Student: On a strand of the target sits an isoleucine that two of the starting nanobody's side chains lean against. What are these proteins?

Tutor: The target is the fungal small ribosomal subunit protein bS6m, and the nanobody meets it across a helix and the neighbouring strand. Every structure and binding effect here is predicted by computer, not measured.

Student: The target sequence is: MPLYELIGIVRPGKIAEVREIAKTTSTLILNAGGVIRGITNWGTFLLPSPQRRHNAVYHFGHHFIVRFDSSSRTQHAVRRTLGLDPRMIRYSVVKMGSTLDEIKDVAGKAEWAPRPGKI

The starting nanobody, numbered straight along its chain, is: DVQLVESGGGLVHPGGSLRLSCAASGRTSSLDIMGWFRQAPGKDREFVAAIILEIELTYYADSVQGRFTISRDNDKNSVYLQMNSLKPEDTAVYYCAADTTVRGPRNEKNYEYWGRGTQVTVSS

Structure prediction before any mutation:
């Protein structure tokens, strides 16, 4: 199974919304027989540029990261689910590798970037 | 490495309550899931509950749903199993388990780290 990294940016203000989205994402992956290597809550910080979503402009977003192994079909289901969620500002999914040799050295506990300062 | 230590077991009357604790030590920052399994005399070990630590997504065996609650400590690598409305069939040795990845949370084969267990006895 290929290894993917999801970076999700959720509208700020309610941590419960981030948890619900992360739970939905994790449930999709696990129900399809996927593996979760790590989930990281980076917290809320300033976006590089303001983002417009559903008639609102966001200057801050709550970032979370999921590293997971899944089929391409499951990864597309995750992207579709996140794309339909009005609480999501933005998301990206990057394929990290697809062969055992490419993914065996990718740690699920890769060192995360320091938490950005709050404004 | 990770070490898991269970506590809080004991003897209790039917309908009573107990709270089990599992304290993780060692390289605990790598853990993604912790859970509870139990084994009654002469039976196979069975799944009880699990929690994905970062997001607190929980799983329960059907036999304990609504009676048991798994939770975590915000400041420690500890998980708790609050066991309410205890029945004689809940009598078992309860084991804490943990892993650095999440795959099939109900499957004991997916957990690398295990405690030595704590006895729970529900009897009149």
């Amino acid at each position: 199974m290929p290894l993917y990294e999801l970076i999700g940016i959720v509208r700020p203000g309610k941590i419960a919304e981030v948890r619900e989205i992360a739970k939905t994402t994790s449930t999709l992956i696990l129900n399809a027989g996927g593996v979760i290597r790590g989930i990281t809550n980076w917290g809320t910080f300033l976006l590089p540029s303001p983002q417009r979503r559903h008639n609102a402009v966001y200057h801050f977003g709550h970032h979370f990261i999921v590293r997971f192994d899944s089929s391409s079909r499951t990864q597309h289901a995750v992207r579709r689910t996140l794309g339909l969620d009005p609480r999501m500002i933005r998301y990206s999914v990057v394929k990290m590798g697809s062969t055992l040799d490419e993914i065996k050295d990718v740690a699920g506990k890769a060192e995360w970037a320091p938490r950005p300062g709050k404004i | 490495d990770v070490q898991l230590v269970e506590s809080g077991g004991g003897l209790v009357h039917p309908g009573g309550s107990l709270r089990l604790s599992c304290a993780a030590s060692g390289r605990t920052s790598s853990l993604d899931i912790m859970g509870w399994f139990r084994q009654a005399p002469g039976k196979d070990r069975e799944f009880v509950a699990a929690i994905i630590l970062e997001i607190e997504l929980t799983y329960y065996a059907d036999s304990v749903q609504g009676r048991f609650t798994i939770s975590r400590d915000n400041d420690k690598n500890s998980v708790y199993l609050q066991m309410n409305s205890l029945k004689p069939e809940d009598t078992a040795v309860y084991y804490c388990a943990a892993d650095t990845t999440v795959r099939g949370p109900r499957n004991e084969k997916n957990y690398e780290y295990w405690g030595r267990g704590t006895q729970v006895t529900v009897s009149s």

What happens with the binder edits E56R, L57M and P105L together?

Tutor: In CDR2, E56 grazes the target's R19 and K23, and L57 rests on K23. In CDR3, P105 brushes target L30. The design is a far poorer predicted binder, with no reliable pose. Arginine may be repelled by those positive helix residues, but no edit can be singled out.

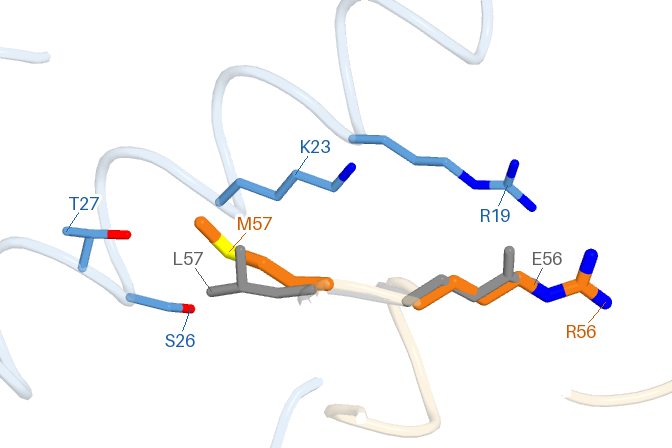
L57M and E56R, laid onto the parent's pose near target R19, K23, S26 and T27, with old side chains gray, new ones orange and target residues blue. Throughout, dashed lines are the polar contacts of just the one model drawn; some don't hold up in repeat predictions, and the text doesn't count them.

Student: What about I52V, E54Y and P105N?

Tutor: I52 lightly touches target L30 and I39, the strand isoleucine. E54 lies against I39, and P105 skims L30. A large predicted loss follows. The placement becomes uncertain, so there are no new contacts to interpret.

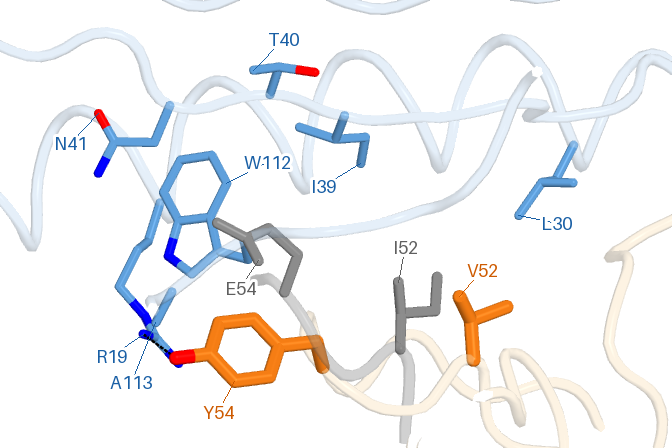
E54Y and I52V near target L30, I39, T40 and N41.

Student: And E54Y alone?

Tutor: Replacing that glutamate beside I39 is predicted to be severely damaging, again without a dependable pose. This edit could account for the previous loss by itself. The ring may be too bulky, or the negative charge may matter.

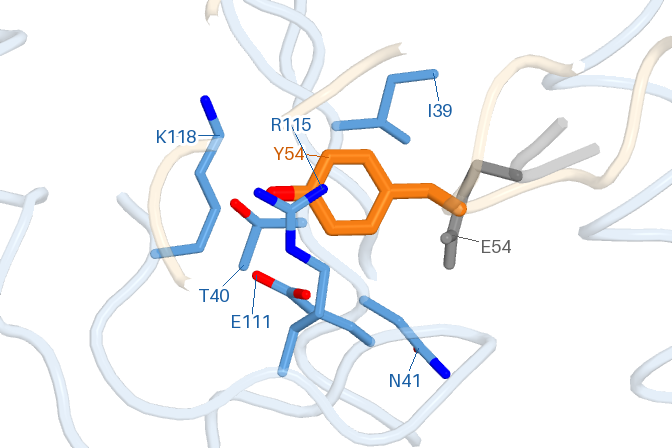
E54Y near target I39, T40, N41 and K118.

Student: What does T101Y do?

Tutor: T101, in CDR3, only grazes target V35 and I36. The edit brings a large predicted gain, and this design becomes the parent. Tyrosine settles against V35 and R37, probably because its broad ring covers strand surface that threonine hardly reaches.

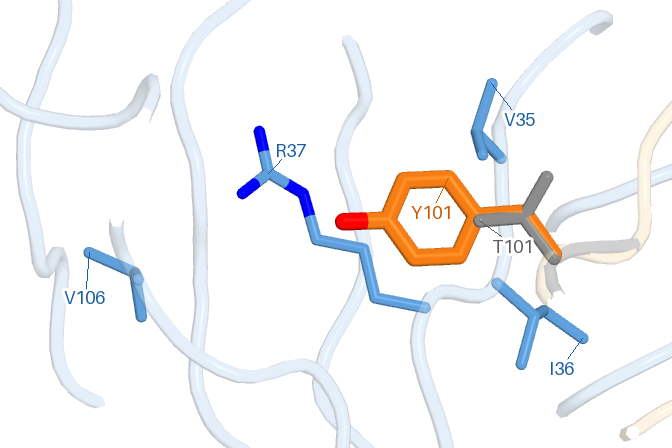
T101Y beside target V35, I36 and R37.

Student: How about tyrosine nearby, with R103Y?

Tutor: R103 lies against target V35. This design is a much poorer predicted binder. Tyrosine still meets V35, so the contacts don't explain it, though arginine's flexibility or charge may count.

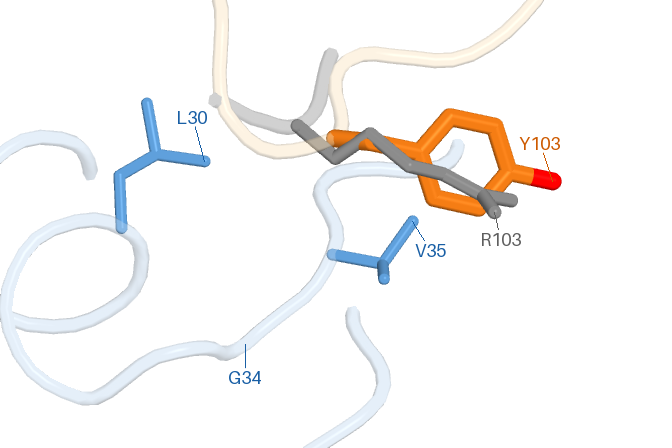
R103Y beside target L30, G34 and V35.

Student: What comes of D32T?

Tutor: D32, in CDR1, forms a salt bridge with target K109. The edit is predicted to be advantageous and joins T101Y in the parent. Threonine loses the bridge and lightly touches R37, G38 and K109. Perhaps an uncharged residue suits this spot because a carboxylate pays a price for shedding water against the strand.

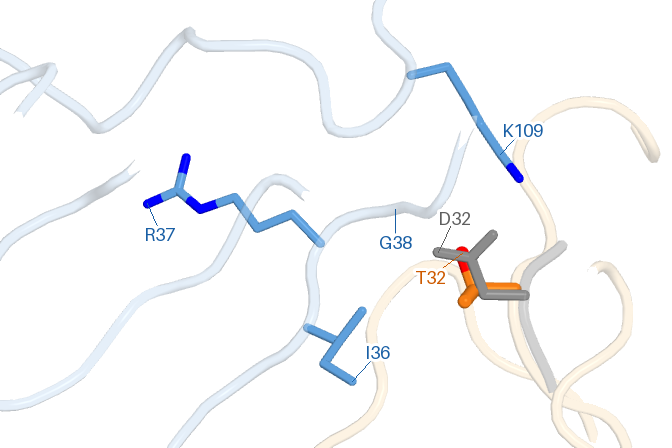
D32T near target I36, R37, G38 and K109.

Student: And removing the charge with E112Q?

Tutor: The binder's E112, in CDR3, has no lasting contact with the target. The edit is predicted to be tolerated, without a gain, so the parent stays. Glutamine makes no steady contact either, which likely explains the indifference.

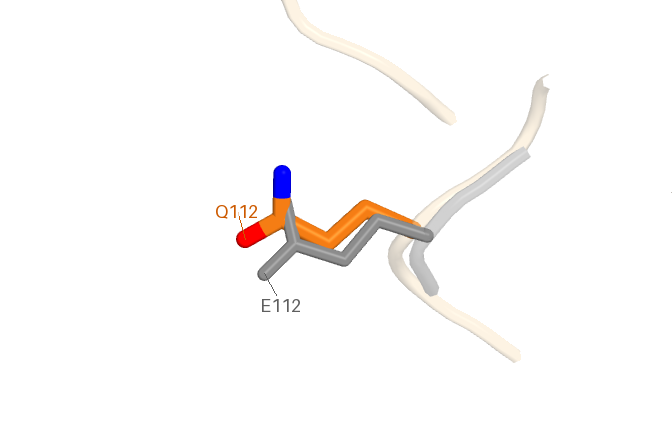
E112Q, with no target residue close enough to draw.

Student: How do E54M, Y101E and G104N fare together?

Tutor: E54 rests on target I39 and Y101 on V35 and R37, while G104 has no steady partner. The predicted loss is large. Methionine keeps I39 and asparagine finds no partner, while E101 touches V35 but loses R37 despite its opposite charge. Losing the ring is a plausible cause, though the other edits may contribute.

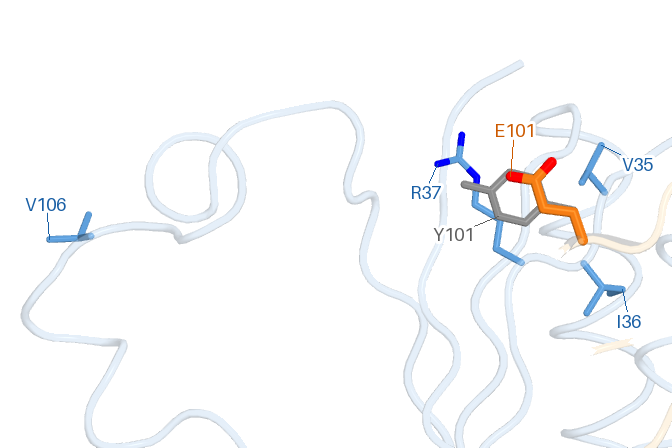
Y101E beside target V35, I36 and R37.

Student: What about L57S, Y101W and R103H?

Tutor: L57 meets target K23, Y101 meets V35 and R37, and R103 meets V35. The combination is predicted to be highly damaging. All those partners remain, so the contacts offer no explanation. Replacing R103 is a suspect, given R103Y, and tryptophan cannot be judged separately.

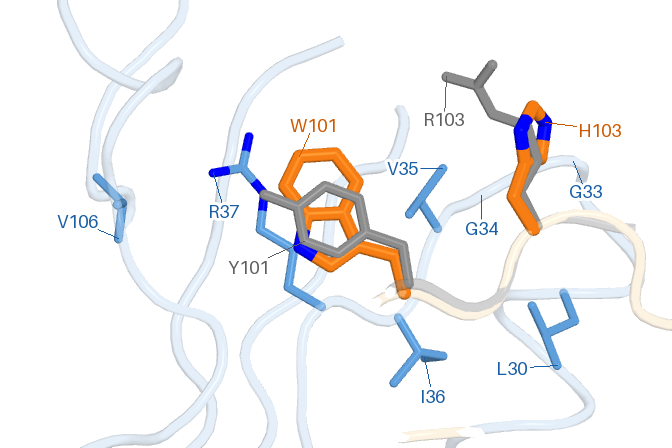
Y101W and R103H near target L30, V35, I36 and R37.

Student: What does T32L change?

Tutor: T32 brushes target R37, G38 and K109. Predicted binding is about level, and the parent keeps threonine. Leucine nestles against I36 and I39, but the binder's V102 stops packing against I36, so one hydrophobic contact may simply replace another.

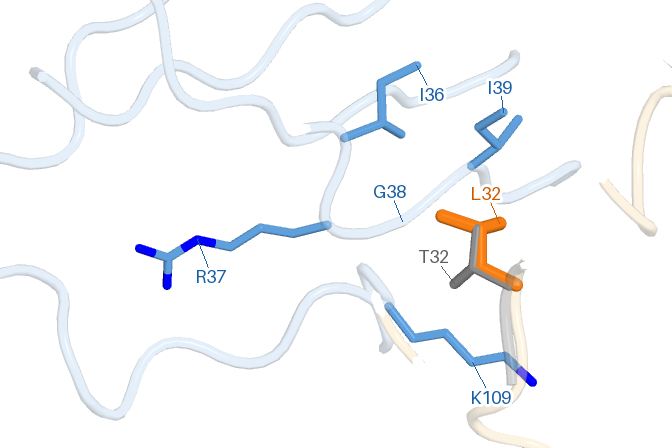
T32L beside target I36, R37, G38 and I39.

Student: And its neighbour, with L31S?

Tutor: L31 just reaches target K109. The edit is predicted to be tolerated, with no benefit, and isn't kept. Serine has no steady contact, suggesting that the leucine's touch contributes little.

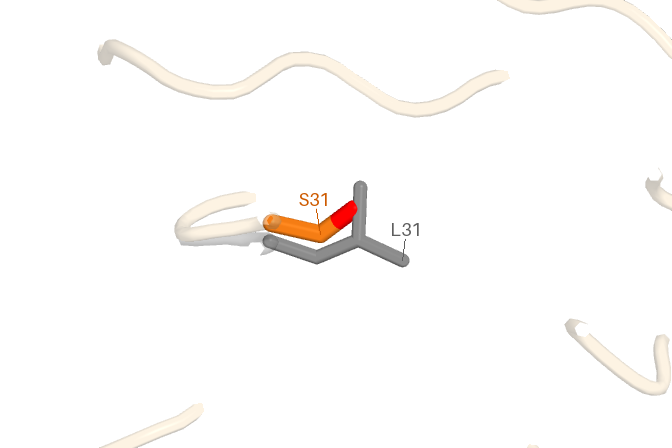
L31S, with no target residue near enough to show.

Student: What happens with I55S, L57T and Y59M?

Tutor: I55 sits against target A22, K23 and I39, L57 against K23, and Y59 grazes L30. The result is a far poorer predicted binder whose position is uncertain. Small polar side chains probably cannot cover the helix and strand as isoleucine and leucine do, but the blame can't be divided.

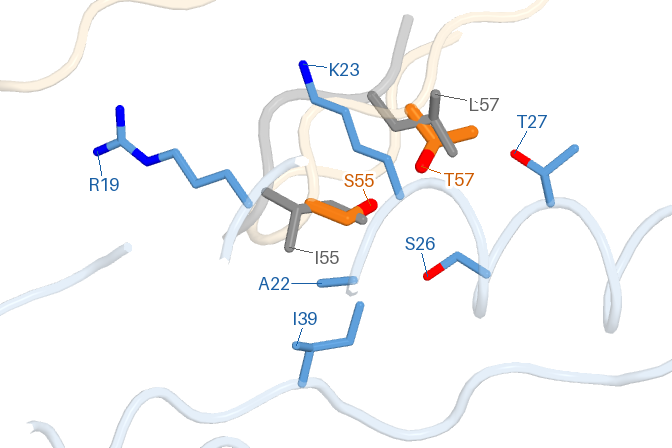
I55S and L57T near target A22, K23, S26 and I39.

Student: How does S29M do?

Tutor: The binder's S29 skims target K109. There is no real predicted change, and the parent stands. Methionine also only skims K109, so its extra length apparently finds nothing to fill.

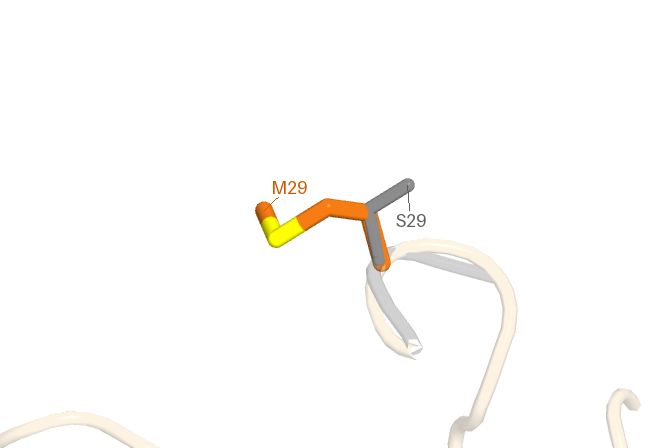
S29M, with no target residue within drawing range.

Student: What if T32L comes with D99S and G104A?

Tutor: T32 lightly touches target R37, G38 and K109, while D99 and G104 have no steady target contact. This gives a predicted gain, and all three edits enter the parent. The pose shifts: L32 lies against I36, R37 and G38, A104 brushes L30, and S99 still has no partner. Y101 loses R37, and V102 loses its packing against I36. Since T32L alone is neutral, the gain seems to need at least one companion, perhaps through a reshaped CDR3.

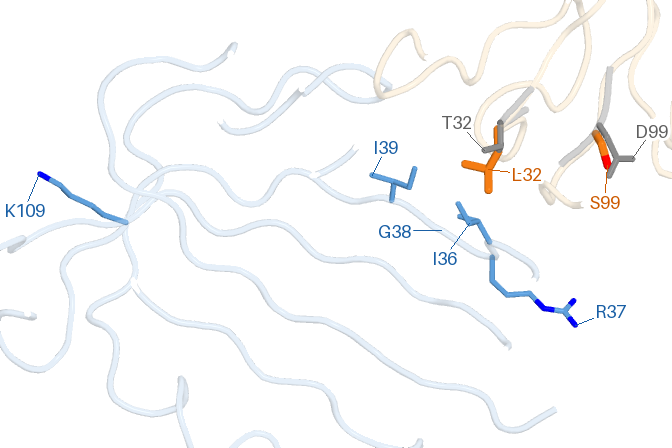
T32L and D99S near target I36, R37, G38 and I39.

Student: What about E54D?

Tutor: In this parent, E54 rests on target I39 and makes a backbone hydrogen bond with I119. The edit is predicted to be tolerated, but brings no gain and isn't carried forward. Aspartate only grazes I39, and the bond is no longer seen. Set beside E54Y, this suggests that charge or modest size matters more than those contacts.

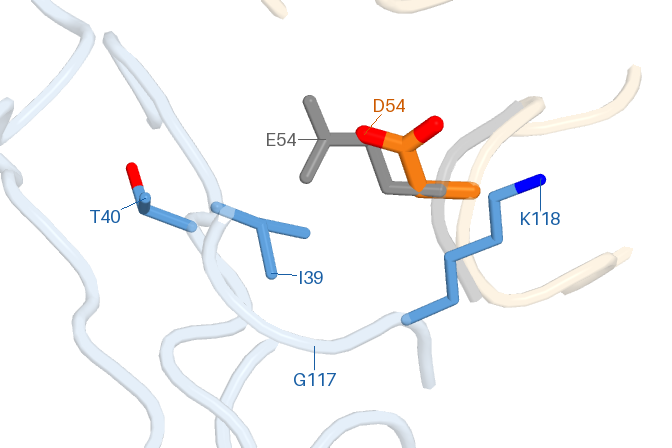
E54D near target I39, T40, G117 and K118.

Student: And I52M?

Tutor: I52 makes light contact with target L30 and I39. Predicted binding hardly moves, so the parent stays. Methionine reaches S26 on the helix while the binder's E54 loses its packing against I39, possibly an even trade.

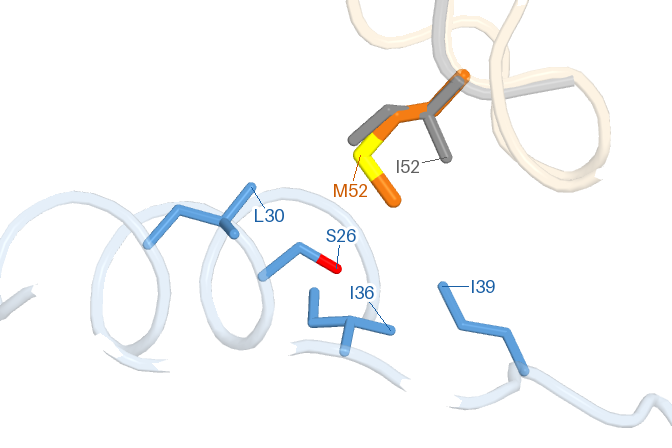
I52M among target S26, L30, I36 and I39.

Student: Which design is best overall?

Tutor: The one carrying D32L, D99S, T101Y and G104A. It is a far better predicted binder than the start, with a confidently modelled interface.

Its sequence is: DVQLVESGGGLVHPGGSLRLSCAASGRTSSLLIMGWFRQAPGKDREFVAAIILEIELTYYADSVQGRFTISRDNDKNSVYLQMNSLKPEDTAVYYCAASTYVRAPRNEKNYEYWGRGTQVTVSS

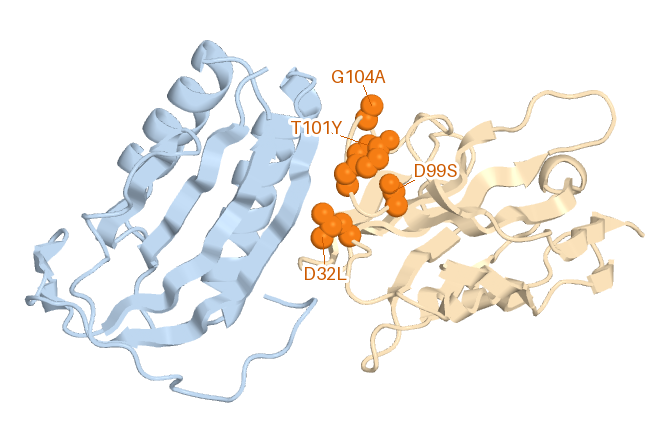
The final complex, with the target pale blue, the binder pale orange and side chains that differ from the start as orange spheres.

Student: So what does this target want from a binder?

Tutor: The predictions favor covering its strand from V35 to I39 and the adjoining helix with largely nonpolar surface. On the binder, that means tyrosine at 101 against V35, and an uncharged residue at 32: threonine, or better, leucine together with S99 and A104. V102 meets target L30 and hydrogen-bonds to the I36 backbone, while hydrophobic I55 and L57 cover the helix around K23, with I55 also reaching I39 and I119.

They also favor keeping an acidic residue at 54 and arginine at 103. Avoid tyrosine at either, and be wary of making 55 and 57 small and polar, although that evidence comes only from combined edits. The edits tried at binder positions 29, 31 and 112, and methionine at 52, make little predicted difference.